# Tuning a nanobody against ribosomal protein L9

The target is 50S ribosomal protein L9 from Mycoplasmatota, possibly just one domain of it. The site combines a helix bearing acidic and polar side chains with neighboring strands and loops. The binder is a 126-residue nanobody, numbered sequentially rather than by an antibody scheme.

Target sequence: MKKLKSEIDGKKVTLGIQIGQDGKLFGAVTTKQIVEAFEQVHHILIDKKKVELSSDINSVGIYTATVQLHKDIKAQFEVHIIEK

Starting nanobody: QVQLVESGGGLVQAGGSLRLSCAASGRTYIIFAMGWFRQAQGKEREFVATIRLVSGSTYYTNSVKGRFTISRDDATNTVYLQMNSLKPEDTAIYYCAALELYLVGPARYRDDYDYWGQGTQVTVSS

Modelled complex:
């Protein structure tokens, strides 16, 4: 678990999203999508049920995801949301 | 950096079936989704189907739902479009496309895609 923490910590994943006519995100950004993108880029499987976001994703920007790997072990990575 | 080559097009009678293939080569590890578009003579290129390469999630334009199936072969970086119950209005050049950014929501617009194949002709006779 501590070895897996070091492999996740400090990584980033980028997701593109379309912006609606009112400037809001077109659709929701879910932990399933974040984990899927992370797996494809970094080849690390993460249980989406163990992931918490720093805040709801309502706009483009940089967010922090926290992964509960074990009772006393957490890892963090960045989620970059950009307009496509 | 990514090349796409379509194959499997041809002439078929209405009601028939064809399977299109799209082989990806080059930096294929950067591809998040692959899809099919088509362009009938005198018309704009239109979306047909897309598949996310990790999850296998699919999305189809309404006019092909239930008749066309997009699928992938992880081992060969190849996607397929199985086209059943073909109609004359399915006649078009079919283009494979690839997207190198994880897009939230289905990638259903031409401008979502970064790489394009040369196309394969599908002709459905009545």
């Amino acid at each position: 678990m501590k070895k897996l923490k070091s492999e996740i910590d400090g990584k980033k994943v980028t997701l593109g999203i379309q912006i609606g006519q009112d400037g809001k995100l077109f659709g929701a950004v879910t932990t399933k999508q974040i984990v899927e993108a992370f797996e494809q880029v970094h080849h690390i499987l993460i249980d989406k049920k163990k992931v918490e976001l720093s805040s709801d994703i309502n706009s483009v920007g940089i967010y922090t995801a926290t992964v509960q790997l074990h009772k006393d072990i957490k890892a963090q990575f960045e989620v970059h949301i950009i307009e496509k | 950096q990514v090349q796409l080559v379509e194959s499997g097009g041809g002439l078929v009678q209405a009601g028939g079936s064809l399977r299109l293939s799209c082989a990806a080569s080059g930096r294929t590890y950067i591809i998040f989704a692959m899809g099919w578009f088509r362009q009938a003579q005198g018309k704009e290129r239109e979306f047909v189907a897309t598949i996310r390469l990790v999850s296998g999630s699919t999305y189809y334009t309404n006019s092909v739902k239930g008749r066309f199936t997009i699928s992938r072969d992880d081992a060969t970086n190849t996607v397929y479009l199985q086209m059943n119950s073909l109609k004359p209005e399915d006649t078009a050049i079919y283009y494979c496309a690839a997207l190198e950014l994880y897009l939230v929501g289905p990638a259903r617009y031409r401008d979502d895609y970064d790489y394009w194949g040369q196309g394969t002709q599908v002709t459905v006779s009545s």

All structures and binding outcomes here are computed, not measured. Each variant makes one edit to the binder and is compared with the baseline, the best design so far.

## 1. L103F in CDR3

Is predicted binding preserved, improved, or reduced following L103F?

Result: Reduced. Binder L103 rests against target G16 and K84, whereas the phenylalanine variant cannot be docked with confidence. A rigid ring may fit poorly this close to the target's strand. Leucine stays.

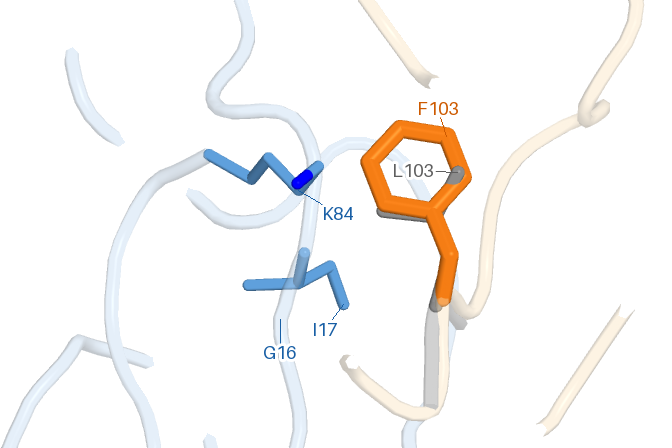
L103F near target G16, I17 and K84, with the old side chain gray, the new one orange and target residues blue. In every panel, a dashed line is a polar contact in that particular model; the description keeps to bonds found in a majority of the models.

## 2. S55K in CDR2

What happens to binding in the S55K variant?

Result: It likely goes down. Binder S55 hydrogen-bonds to target E36 through both backbone and side chain, and lysine leaves the pose uncertain. A short hydroxyl seems to suit this spot better than a long chain, even one of complementary charge. Serine is kept.

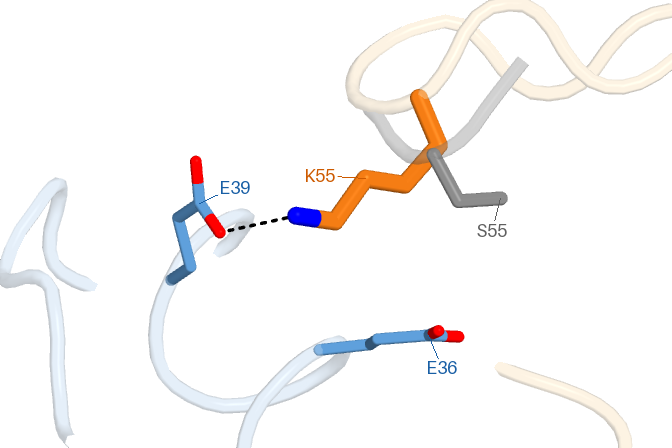
S55K beside target E36 and E39.

## 3. Y109R in CDR3

Does Y109R strengthen predicted binding to the target?

Result: Yes, it does. Tyrosine and arginine both lie against target Q18, so the contacts do not explain the gain. Y109R enters the baseline.

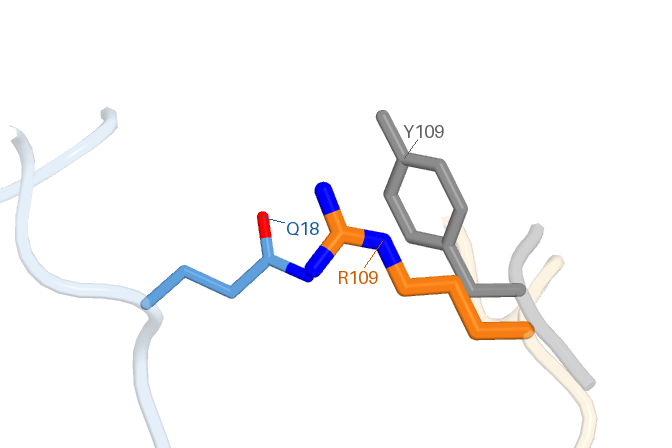
Y109R next to target Q18.

## 4. G105M in CDR3

Is predicted binding preserved, improved, or reduced following G105M?

Result: Improved. Glycine makes no lasting contact, while methionine reaches target F26, and binder V104 gains a backbone hydrogen bond to target Q33. The flexible, nonpolar side chain plausibly covers surface that glycine leaves bare. G105M is carried forward.

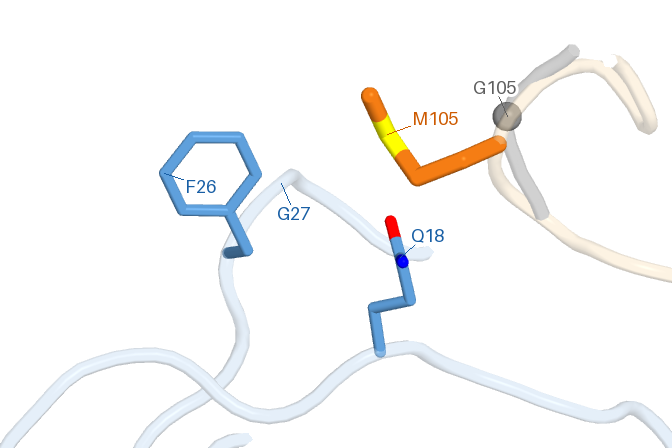
G105M with target Q18, F26 and G27.

## 5. L101A in CDR3

What happens to binding in the L101A variant?

Result: It likely goes down sharply. Binder L101 spreads across target T14, L15, G16, I82 and K84, and alanine retains only K84. Binder R109 gains a hydrogen bond to that lysine's backbone, apparently too little to offset the lost nonpolar packing. Leucine remains.

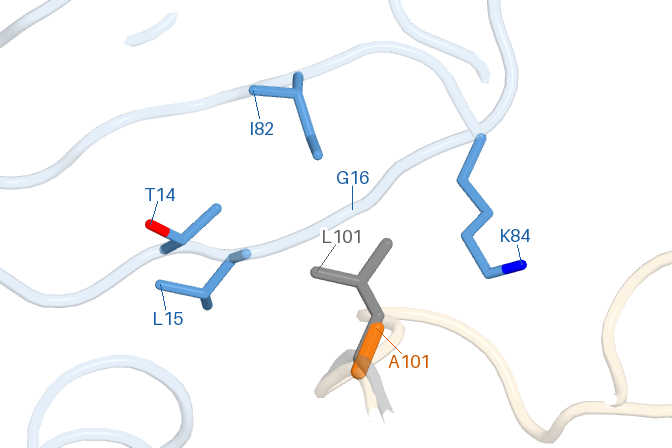
L101A among target T14, L15, G16, I82 and K84.

## 6. A107P in CDR3

Does A107P strengthen predicted binding to the target?

Result: Yes, binding is expected to be stronger. Alanine has no consistent contact and proline only grazes target Q18, which explains little. Proline restricts the backbone and may hold the loop in a useful shape. A107P joins the baseline.

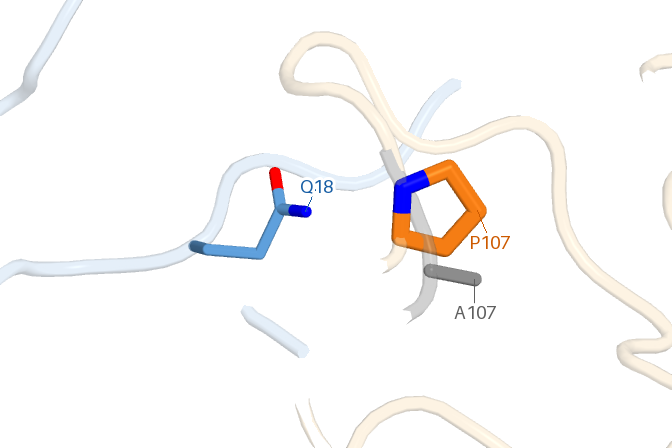
A107P near target Q18.

## 7. L103F in CDR3

With Y109R+G105M+A107P in place, is predicted binding preserved, improved, or reduced following L103F?

Result: Greatly reduced. Binder L103 now sits against target Q18 as well as G16 and K84, and phenylalanine again yields no reliable pose. The edited loop appears no more accommodating of a ring. The baseline stands.

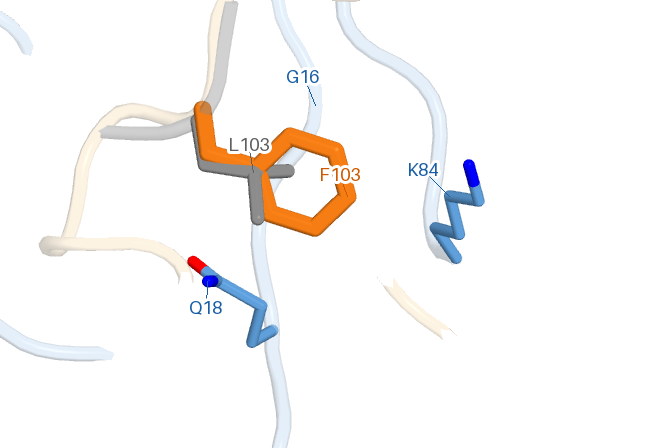
L103F with target G16, Q18 and K84.

## 8. S57A in CDR2

What happens to binding in the S57A variant?

Result: It likely stays put. Binder S57 just brushes target K32, and alanine makes no regular contact. The hydroxyl seems to contribute little at this edge of the interface. With nothing gained, serine stays.

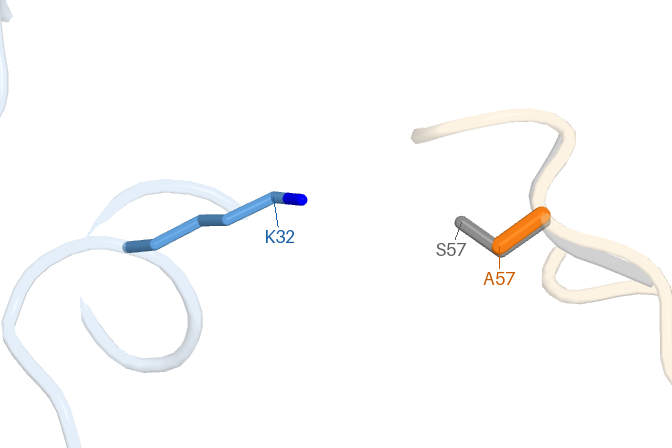
S57A near target K32.

## 9. V54Y in CDR2

Does V54Y strengthen predicted binding to the target?

Result: Yes, it strengthens it. Valine touches target E39 and Q40. Tyrosine keeps those contacts, extends to target E36 and hydrogen-bonds to E39. A broad ring tipped with a hydrogen-bond donor probably suits this acidic helix face. V54Y is adopted.

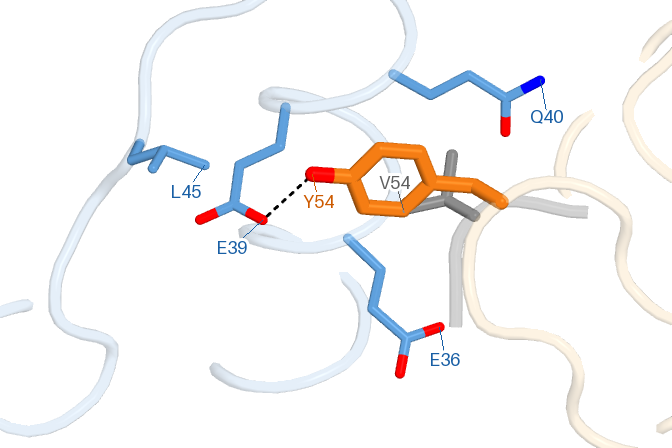
V54Y with target E36, E39, Q40 and L45.

## 10. Y102N in CDR3

Is predicted binding preserved, improved, or reduced following Y102N?

Result: Greatly reduced. Binder Y102 nestles against target L15, Q33, E36 and A37, pairs its backbone with that of G16, and hydrogen-bonds to E36. With asparagine, no dependable pose emerges. The small amide is probably unable to bridge strand and helix as the ring does. Tyrosine is retained.

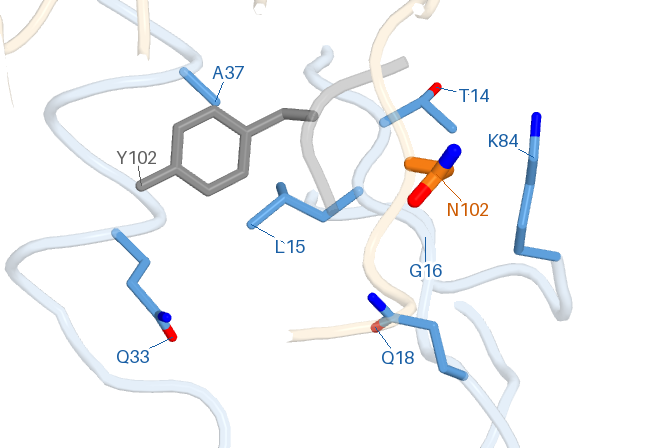
Y102N laid onto the earlier design's pose, with target T14, L15, G16, Q18, Q33, A37 and K84.

## 11. D112S in CDR3

What happens to binding in the D112S variant?

Result: It likely falls steeply. Binder D112 only skims target Q18 and K84, yet serine leaves the complex poorly defined. Such light contacts do not account for the loss. The aspartate may support the loop's shape or complement the nearby lysine's charge, and it stays.

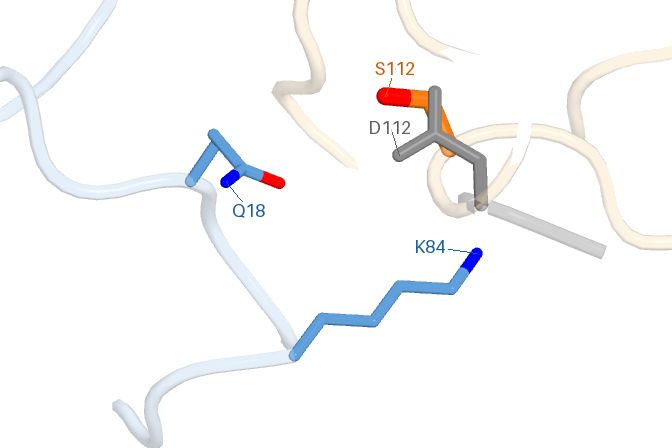
D112S beside target Q18 and K84.

## 12. Y54E in CDR2

Does Y54E strengthen predicted binding to the target?

Result: No, it gets weaker. Glutamate still lies along target E36, E39 and Q40, but the hydrogen bond to E39 gives way to a close approach of like charges. Repulsion and the lost bond are plausible causes. Tyrosine remains.

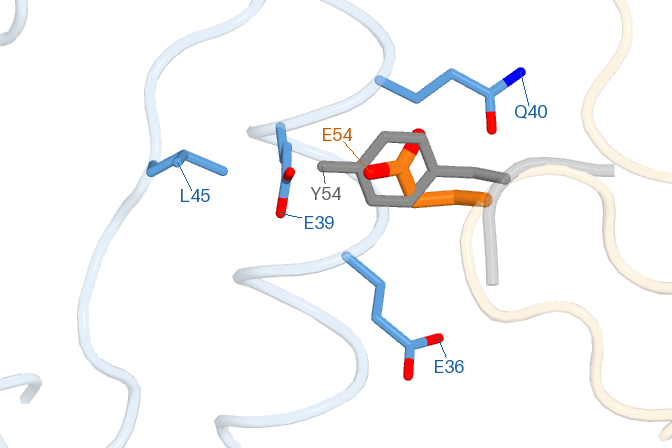
Y54E with target E36, E39, Q40 and L45.

## 13. F32T in CDR1

Is predicted binding preserved, improved, or reduced following F32T?

Result: Reduced. Binder F32 leans on target Q40 and V41, while threonine reaches only Q40. The smaller, more polar side chain presumably leaves the nonpolar valine uncovered. Phenylalanine is kept.

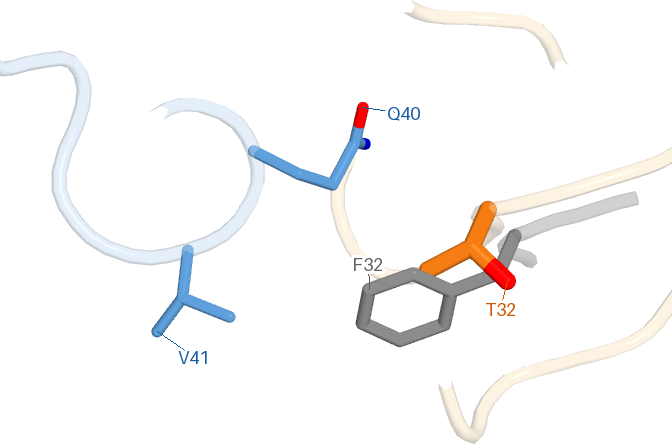
F32T near target Q40 and V41.

## 14. L103F in CDR3

What happens to binding in the L103F variant now that the baseline includes V54Y?

Result: It likely drops a long way. This time phenylalanine meets the same target residues as leucine: G16, Q18 and K84. Binder L101 gains contact with target K84, but binder M105 loses its backbone hydrogen bond to target Q18. The ring may displace the neighboring loop, which would also fit the earlier results here. Leucine stays.

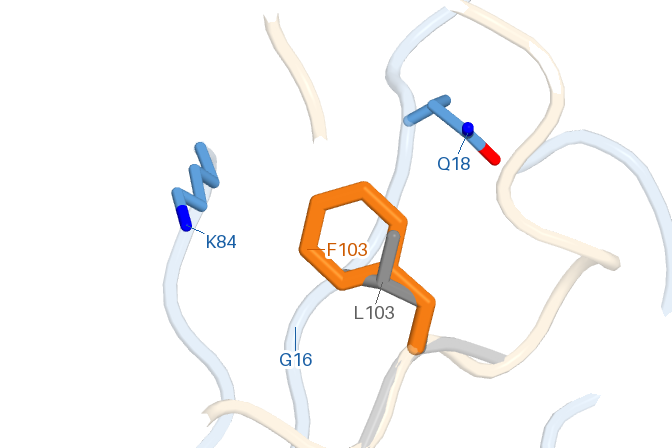
L103F among target G16, Q18 and K84.

## 15. L99E in CDR3

Does L99E strengthen predicted binding to the target?

Result: No, it weakens it. Binder L99 has only a glancing contact with target K84. Glutamate forms no salt bridge or other stable contact, although binder L101 now touches that lysine. The contacts leave the loss unexplained, but leucine may help pack the loop's base. The edit is dropped.

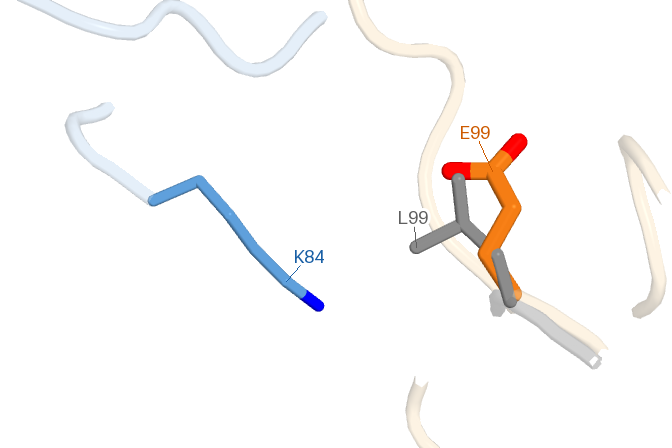
L99E near target K84.

## 16. F32L in CDR1

Is predicted binding preserved, improved, or reduced following F32L?

Result: Reduced. Leucine touches target Q40 and bonds to it through the backbone, but misses V41. Binder Y54 picks up target H43 and binder Y102 picks up Q40, while the hydrogen bonds from binder I31 to target Q40 and binder Y54 to target E39 disappear. Being nonpolar seems insufficient without the ring's reach. The baseline is unchanged.

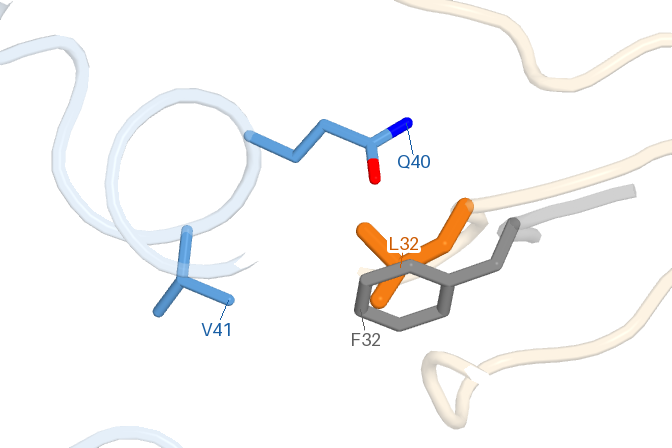
F32L beside target Q40 and V41.

## 17. F32A in CDR1

What happens to binding in the F32A variant?

Result: It likely goes down. Alanine scarcely reaches target Q40 and loses V41. The backbones of binder I30 and E100 now bond to target Q40, but the I31 and Y54 hydrogen bonds vanish as they do with leucine. Every smaller residue tried here gives up target V41, suggesting that this contact matters. Phenylalanine stays.

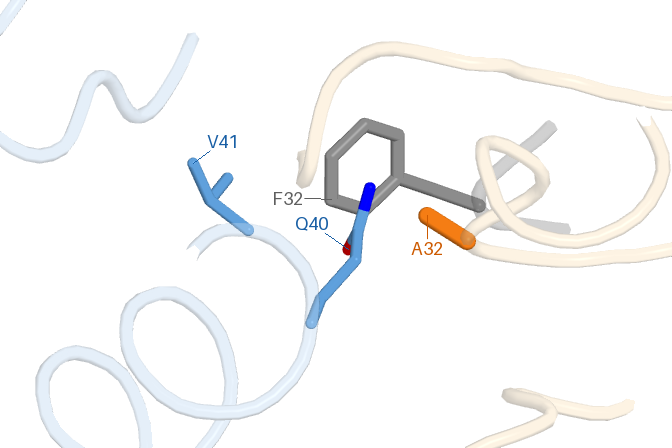
F32A with target Q40 and V41.

## What this target wants

The best design carries V54Y+G105M+A107P+Y109R. It is predicted to bind far better than the starting nanobody, with a confidently modelled interface.

Final nanobody: QVQLVESGGGLVQAGGSLRLSCAASGRTYIIFAMGWFRQAQGKEREFVATIRLYSGSTYYTNSVKGRFTISRDDATNTVYLQMNSLKPEDTAIYYCAALELYLVMPPRRRDDYDYWGQGTQVTVSS

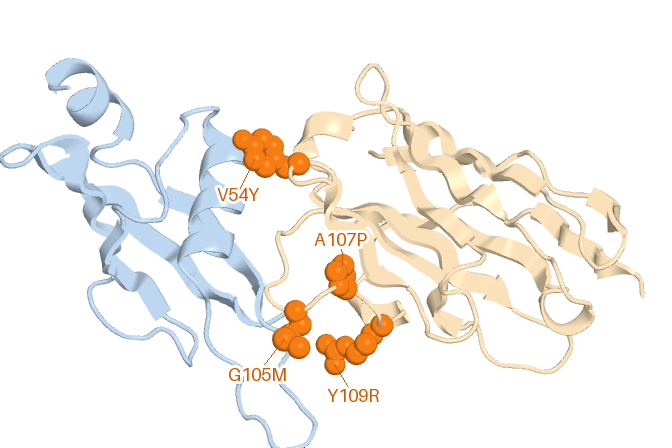
The whole final complex, with the target pale blue, the binder pale orange and side chains that differ from the start as orange spheres.

The predictions favor a CDR3 that runs along the target's strand, with binder Y102 and V104 pairing backbone to backbone with target G16. Around that pairing, they favor leucine at binder 101 to cover target T14, L15 and I82, tyrosine at 102 to reach the helix, and leucine at 103. Binder M105 ends up against target Q18, and binder D114 forms a salt bridge with target K84, though neither D114 nor V104 is tested by an edit. Binder P107, R109, D112 and L99 are also preferred, for reasons their contacts leave unclear.

On the helix, the predictions favor aromatic reach and hydrogen-bond donors: binder F32 against target Q40 and V41, binder Y54 bonding to target E39, and serine at binder 55, which starts out bonded to target E36. They argue against shrinking binder positions 32, 101 or 102, and against phenylalanine at 103, lysine at 55, serine at 112, or glutamate at 54 or 99.